A phenylalanine on a loop is the landmark of this site on small nuclear ribonucleoprotein G, one of the Sm proteins of the spliceosome. The surrounding strands and loops mix valines and a proline with arginines and aspartates.

Target sequence: MVSTPELKRYMDKKVVLQINGSRKVAGTMRGFDLFLNVVLDDAVELLQEEGKTSPLGSPTVIRGNSIVSIESLETVV

Starting design, a 68-residue minibinder: SERGEREVRRAKRTLMQLLRDAESPEELIARYNMGAGVLEYFVKRQGVDVEEVLEEFRRAAEELVKNQ

Backbone model:
């Protein structure tokens, strides 16, 4: 379960979101709200085929109810 | 630049839709607060007049509040 205080540390960091349906989206987090909706910059969907991506645009909104987990591709403190 | 202006228009359109999709006043307020910050980021990055764009966004949110 991801909470609002935990999302603050991801601001302006490159992240990977796991969303429903075993899908993954990568991008830079530019915003989030209390309902855990997240806005990504330069977002791409990571496809099952290794190394393949599909652009989603900028900005892309990911609805909070579809997010399973968030991980950073950068060091966070 | 033209690319910068297109990015701002896209961000405004996307964030306006996020406001319109809110199903409660609490969601609308949360989305407005987040959206204003995100929109400010995109506008400042492109060097465009921040105040005018953010005012349009605020007015749109106020209209939605009046209709709920």
């Amino acid at each position: 379960m991801v909470s609002t205080p935990e999302l603050k540390r991801y601001m302006d960091k490159k992240v990977v979101l796991q969303i429903n349906g075993s899908r993954k989206v990568a991008g830079t987090m530019r915003g989030f709200d209390l309902f855990l909706n997240v806005v990504l910059d330069d977002a791409v969907e990571l496809l099952q085929e290794e190394g393949k991506t599909s652009p989603l645009g900028s900005p892309t909104v990911i609805r909070g109810n579809s997010i399973v987990s968030i991980e950073s591709l950068e060091t966070v403190v | 630049s033209e690319r910068g202006e297109r990015e701002v228009r896209r961000a405004k359109r996307t964030l306006m839709q996020l406001l319109r999709d809110a199903e409660s006043p609490e969601e609308l307020i949360a989305r407005y607060n987040m959206g204003a910050g995100v929109l400010e980021y995109f506008v400042k990055r492109q060097g465009v007049d921040v105040e005018e764009v953010l005012e349009e966004f605020r007015r749109a949110a106020e209209e939605l509040v009046k209709n709920q």

Every structure and change in binding described here is predicted, and none is measured.

The binder's first helix lies against target Pro59 and Val61. Its second runs from target Phe35, across Val39, to Arg30 and Asp41. Each trial makes one or two swaps in the parent, meaning the best design so far. Swaps are always in the binder, and target residues are labelled as such.

Trial 1 is Arg10His + Leu18Val, both in the first helix. Arg10 grazes the target loop from Leu56 to Pro59, while Leu18 rests on target Val61. Should the binder carry this pair, its predicted affinity falls. His10 brushes only target Ser58 and Pro59, Val18 keeps the same partner, and binder Asp21 gains a salt bridge to target Arg63. Shorter side chains may cover the surface less well, though either swap could be responsible.

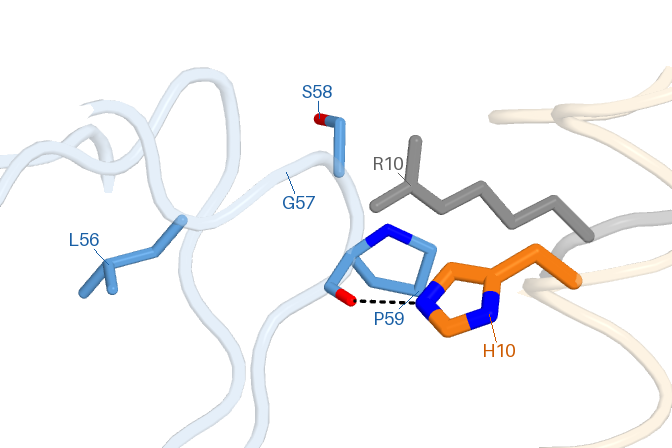
Arg10His beside target Leu56, Gly57, Ser58 and Pro59, with the old side chain gray, the new one orange and target residues blue. Each close-up shows one of several predicted models, with close polar atoms joined by dashes; the description keeps to bonds found in a majority of the models.

Trial 2 moves to the second helix with Glu27Leu + Phe42Tyr. Glu27 lies against target Phe35, and Phe42 against target Asp41 and Pro59. For these swaps, the model expects binding to fall sharply. The binder can no longer be placed reliably, so there are no new contacts to read. Losing a charge could be the problem, as could finding room for tyrosine's extra hydroxyl.

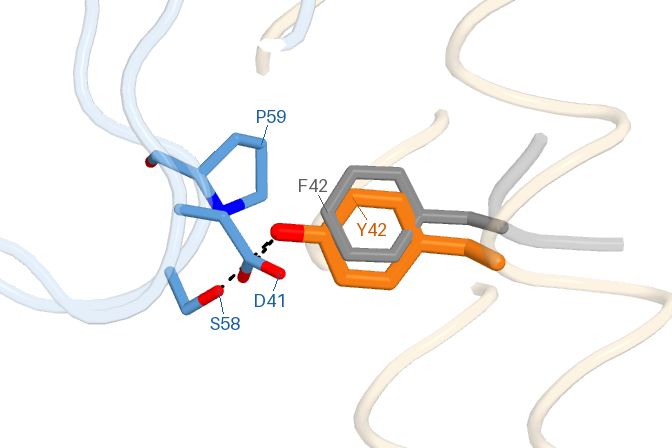
Phe42Tyr with target Asp41, Ser58 and Pro59.

Trial 3 is Arg31Ser, in the second helix, where Arg31 holds its positive charge close to that of target Arg63. Compared with the parent, predicted binding is better. Ser31 only skims target Asp33 and Asn37, but other binder residues gain contacts: Glu23 forms a salt bridge with target Arg63, Asp21 makes a backbone hydrogen bond to it, and Leu18 reaches target Asn37. Removing a bulky, repelling neighbour probably frees the target's arginine to engage the binder. This design becomes the parent.

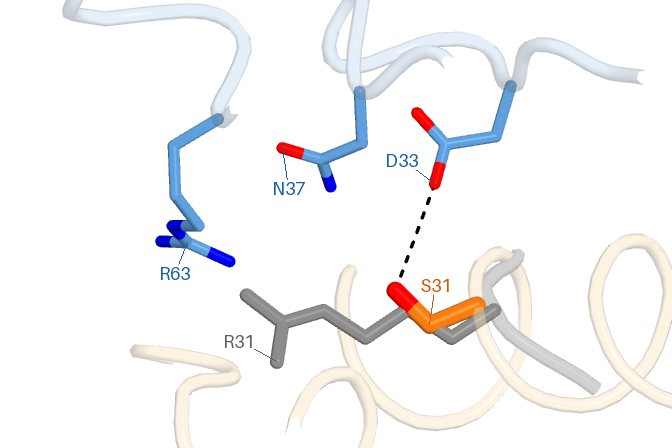
Arg31Ser with target Asp33, Asn37 and Arg63.

Trial 4 is Ala11Asn + Met34Asn. Ala11 sits on target Pro59, while Met34 spreads from the second helix over target Gly31, Phe32, Asp33, Asn37 and Val39. The pair is predicted to worsen binding greatly, and no dependable bound structure emerges. Both swaps put a polar amide where a nonpolar side chain was nestled, which likely means shedding water without gaining hydrogen bonds in return.

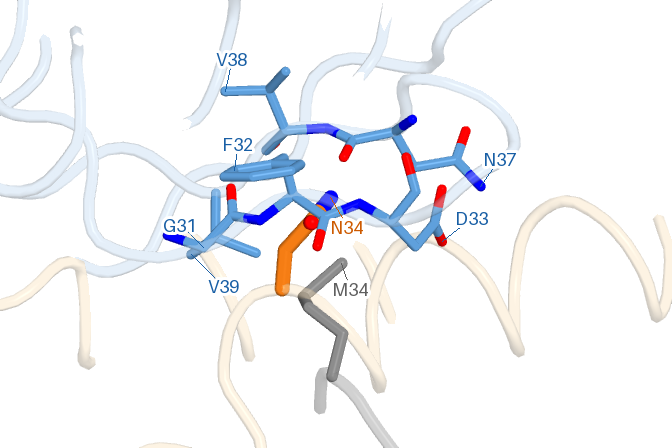
Met34Asn overlaid on the parent's pose, with target Gly31, Phe32, Asp33, Asn37, Val38 and Val39.

Trial 5, Glu26Asn + Met34Ile, changes the same methionine along with a second-helix glutamate that just reaches target Phe35. Against the target, this makes for a much weaker predicted binder. Ile34 keeps most of methionine's partners but misses target Asn37, and binder Phe42 leaves target Asp41. Those small changes hardly explain the drop. Possibly a branched isoleucine cannot follow the surface as flexible methionine does, but Glu26Asn may contribute.

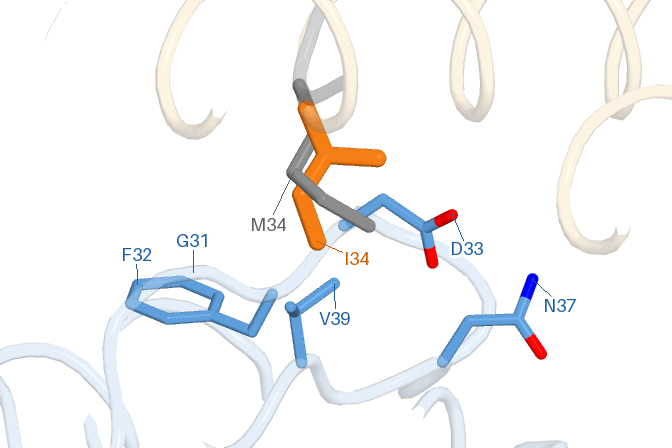
Met34Ile with target Gly31, Phe32, Asp33, Asn37 and Val39.

Trial 6 is Ser24Leu + Phe42His. Ser24, in the loop between the helices, lightly touches target Phe35, and Phe42 covers target Asp41, Ser58 and Pro59. Should the binder carry both swaps, its affinity is expected to plunge. Its position on the target becomes uncertain. Histidine's smaller, more polar ring may be a poor partner for proline, although the loop swap cannot be cleared.

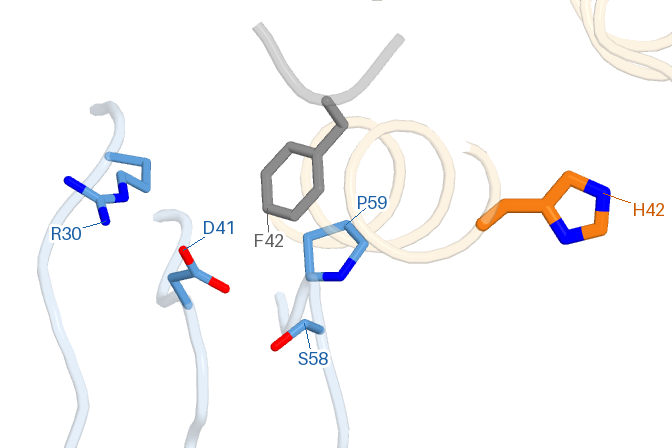
Phe42His overlaid on the parent's pose, with target Arg30, Asp41, Ser58 and Pro59.

Trial 7 is Leu15Pro + Arg45Asp. Leu15 grazes target Val39 and Val61, while Arg45, in the second helix, forms a salt bridge with target Asp41 close to target Arg30. Here the model expects binding to fall steeply, and it finds no convincing complex. Proline probably disrupts the first helix, since it cannot donate a backbone hydrogen bond. Asp45 would also face an acid with another acid.

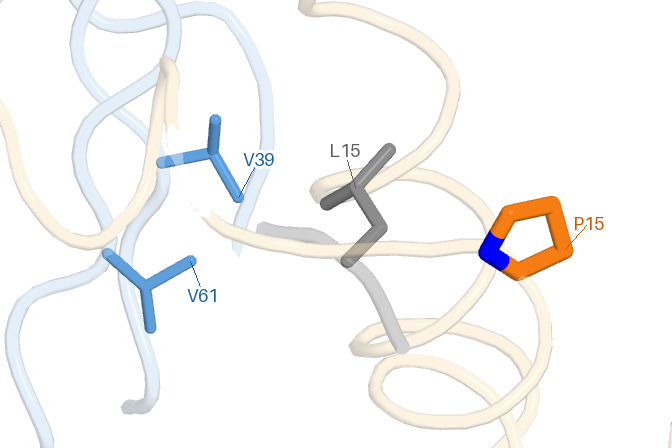
Leu15Pro overlaid on the parent's pose, with target Val39 and Val61.

Trial 8, Met34Asn + Phe42Leu, alters the methionine lying over target Gly31 and its neighbours, and the ring lying over target Pro59. Relative to the parent, computed binding is far worse, with no trustworthy placement. Shrinking both side chains and making one polar plausibly strips away too much nonpolar contact, though their separate costs are unknown.

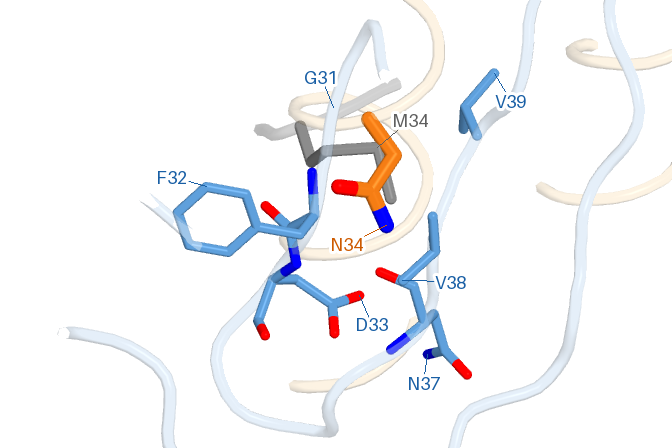
Met34Asn on the parent's pose, beside target Gly31, Phe32, Asp33, Asn37, Val38 and Val39.

For trial 9, consider Leu18Asp, which replaces the leucine resting on target Asn37 and Val61. This swap alone is predicted to weaken binding severely, leaving the bound arrangement unresolved. Aspartate is shorter and charged, and a valine offers it nothing to replace the water it would lose. Position 18 appears to need a hydrophobic side chain.

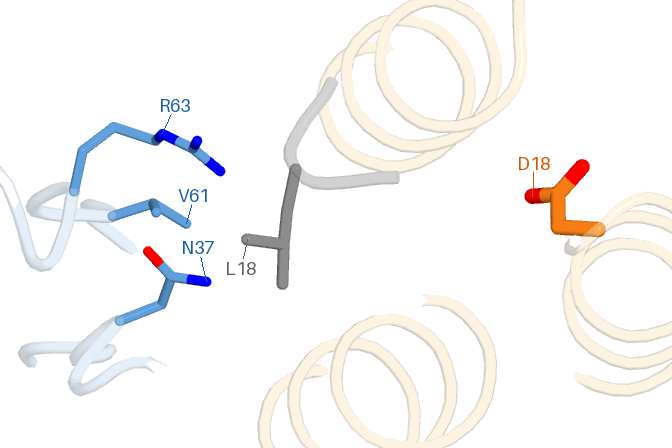
Leu18Asp overlaid on the parent's pose, with target Asn37, Val61 and Arg63.

Trial 10 is Ala30Lys + Arg45Thr. Binder Ala30, in the second helix, tucks against target Asp33 and Phe35, and Arg45 pairs with target Asp41. The combination makes for a far poorer binder in the prediction, which offers no reliable geometry. Lysine may be too long for alanine's space, even with an acid nearby. Threonine cannot keep the salt bridge and is also less comfortable in a helix.

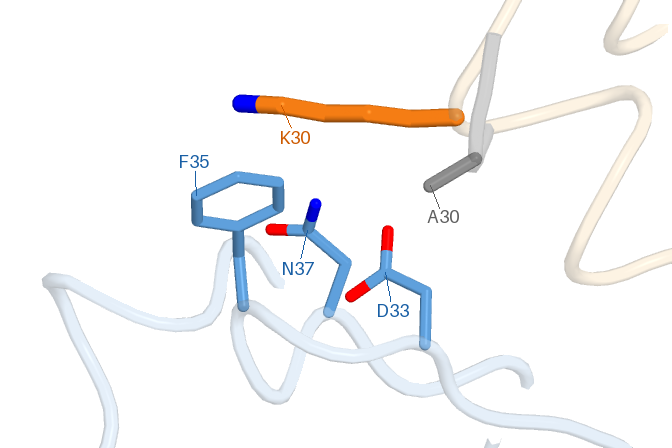
Ala30Lys with target Asp33, Phe35 and Asn37.

Trial 11 is Tyr41Trp. Binder Tyr41, in the second helix, lies against target Arg30 and hydrogen bonds to it. Should the binder carry tryptophan here, its modelled affinity holds about steady, and the parent stays. Trp41 still leans on the arginine but makes no hydrogen bond. Either that bond is worth little or the larger ring compensates.

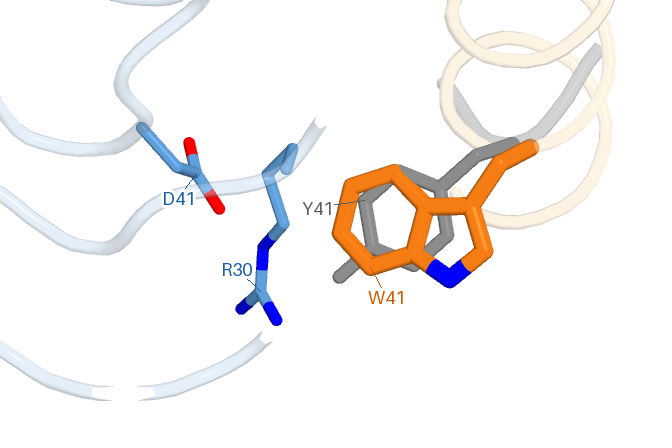
Tyr41Trp with target Arg30 and Asp41.

Trial 12, Arg45Gln, removes a charge that both attracts target Asp41 and sits near the like charge of target Arg30. For this swap, the model expects binding to stay roughly level, and it is not kept. Gln45 has no lasting target contact, and binder Glu23 loses its salt bridge to target Arg63. The attraction and repulsion at position 45 may nearly cancel, and neither salt bridge seems essential.

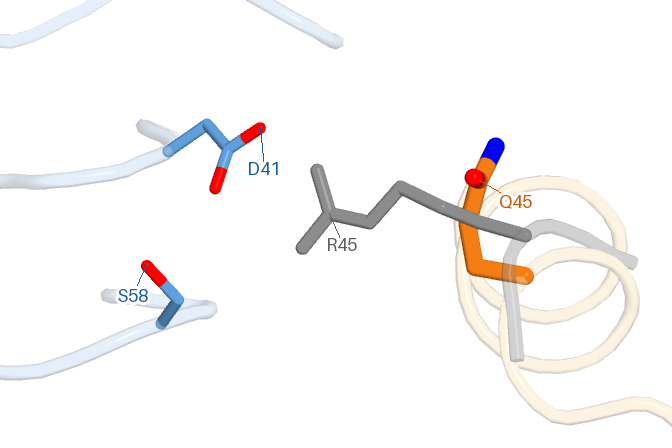
Arg45Gln with target Asp41 and Ser58.

Trial 13 is Thr14Val + Tyr41Arg. Thr14 meets target Pro59 from the first helix, and Tyr41 has its ring contact and hydrogen bond with target Arg30. Predicted binding is about equivalent to that of the parent, which remains in place. Val14 stays on the proline, as suits a side chain shaped like threonine, and Arg41 hydrogen bonds to the backbone of target Arg30. Binder Arg10 gains contact with target Gly57 and the Pro59 backbone, while Phe42 leaves target Asp41. These gains and losses may balance.

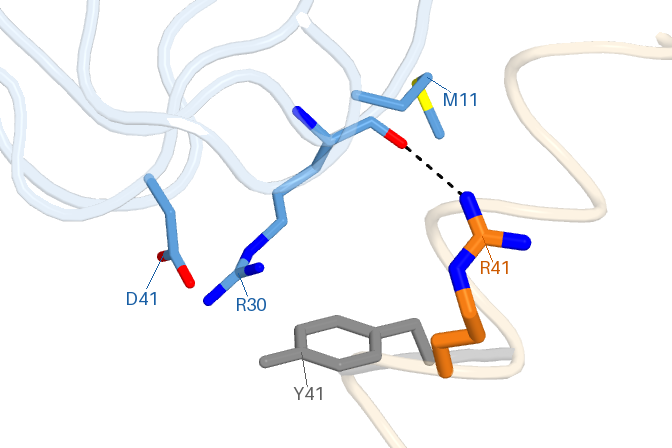
Tyr41Arg with target Met11, Arg30 and Asp41.

In trial 14, consider Glu23Trp + Arg45Tyr. Glu23, in the binder's loop, forms a salt bridge with target Arg63, as Arg45 does with target Asp41. The pair is expected to worsen binding greatly. Neither ring finds a stable contact with the target. Since Arg45Gln loses both bridges at little cost, the likelier trouble is the bulky aromatic replacements, or the removal of negative charge from the loop.

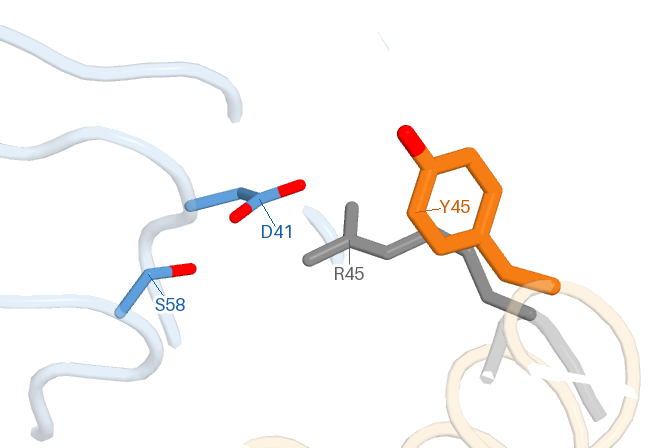
Arg45Tyr with target Asp41 and Ser58.

Trial 15 is Glu27Phe. In the current parent, Glu27 lies against target Phe35, hydrogen bonds to target Asn37 and forms a salt bridge with target Arg63. The swap makes for a much worse predicted binder. Phe27 keeps only the contact with the target's phenylalanine. Binder Asp21 and Glu23 also lose their bonds to target Arg63, and Leu18 leaves target Asn37. The glutamate seems to organize a polar network that a ring cannot support.

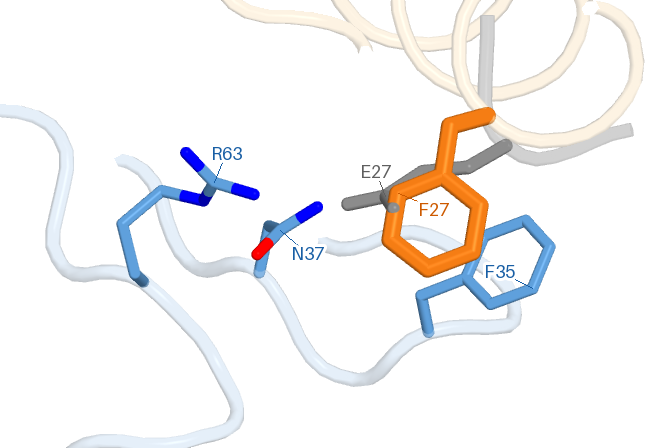
Glu27Phe with target Phe35, Asn37 and Arg63.

Trial 16, Glu23Tyr, changes only the loop glutamate paired with target Arg63. Should the binder carry it, computed affinity drops a long way. Tyr23 merely brushes target Asp33, Asn37 and Arg63, and those residues lose contacts made by binder Ala30, Glu27 and Asp21, respectively. This suggests that trading the acid for a ring disturbs the whole neighbourhood, well beyond one salt bridge.

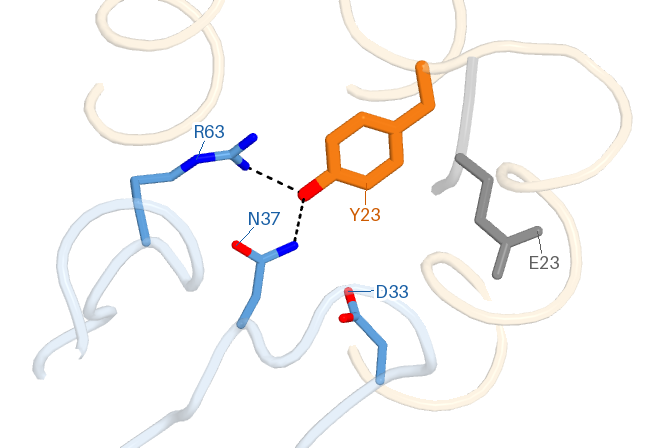
Glu23Tyr with target Asp33, Asn37 and Arg63, the parent overlaid on the variant's pose.

Trial 17 is Arg10Thr + Ala11Val. In this parent Arg10 hydrogen bonds to the backbone of target Leu56, and Ala11 sits on target Pro59. For the pair, the model expects binding to fall. Val11 keeps the proline contact, but Thr10 only skims target Ser58 and Pro59. Binder Phe42 leaves target Ser58, while Ser31 gains a hydrogen bond to target Asn37. Losing arginine's reach may matter, as may placing two beta-branched residues side by side in a helix.

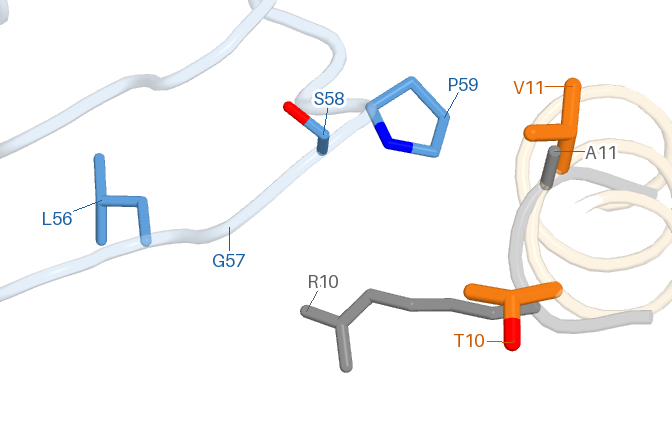
Arg10Thr + Ala11Val with target Leu56, Gly57, Ser58 and Pro59.

Trial 18 is Ala30Ser + Tyr41Arg. Binder Ala30 fits against target Asp33 and Phe35, and binder Tyr41 against target Arg30. Compared with the parent, predicted binding is better, and both swaps are kept. Ser30 nestles against target Leu34 and Phe35 and hydrogen bonds to the Leu34 backbone, while Arg41 again bonds to the backbone of target Arg30. Binder Glu26 closes onto target Phe35. The gain survives the loss of Glu23's salt bridge, Met34's contact with target Asn37 and Phe42's with target Asp41. Because Tyr41Arg changes little alongside Thr14Val, serine's compact hydroxyl is a plausible source, but neither swap is tested alone.

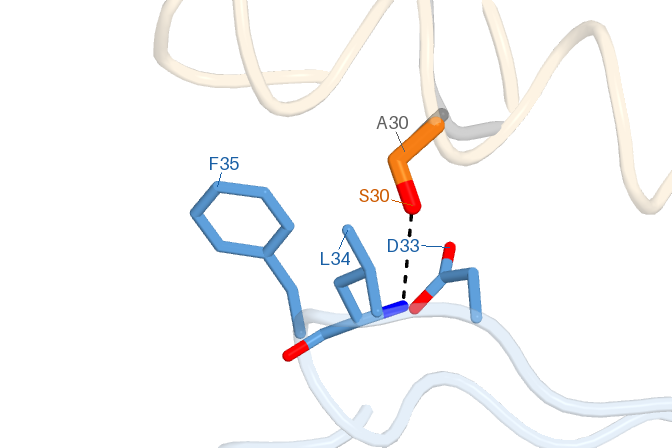
Ala30Ser with target Asp33, Leu34 and Phe35.

The best design overall carries Ala30Ser + Arg31Ser + Tyr41Arg. It is predicted to bind far better than the start, with a confidently modelled interface in which Ser31 now hydrogen bonds to target Asp33.

Final sequence: SERGEREVRRAKRTLMQLLRDAESPEELISSYNMGAGVLERFVKRQGVDVEEVLEEFRRAAEELVKNQ

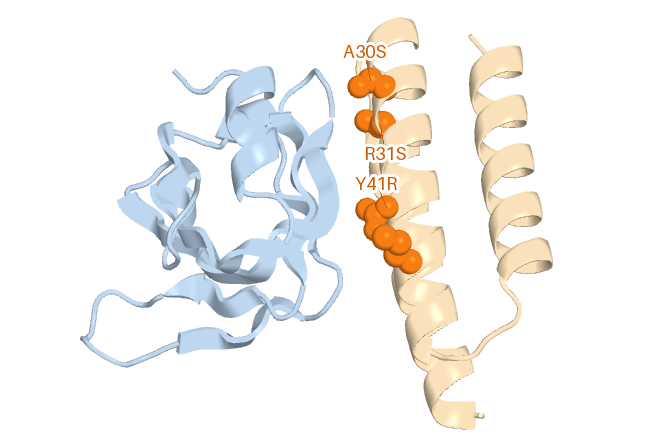
The final complex, with the target pale blue, the binder pale orange and the side chains of Ala30Ser, Arg31Ser and Tyr41Arg as orange spheres.

For this target, the predictions favor a nonpolar core of contacts: binder Leu18 on target Val61, Met34 and Val38 over target Val39, and Ala11, Thr14 and Phe42 around target Pro59. Beside it they favor small side chains at binder positions 30 and 31, where serines can hydrogen bond, and glutamates at 23 and 27, with Glu27 linking target Phe35, Asn37 and Arg63. There is more freedom at binder position 41, which accepts tyrosine, tryptophan or arginine, and at 45, which accepts arginine or glutamine.

The clearest things to avoid are an arginine at 31 facing target Arg63, an acid at 18, and aromatic rings at 23 or 27. The predictions also discourage replacing Met34 or Phe42, a long side chain at 30 and proline in the first helix, though those warnings rest on paired swaps.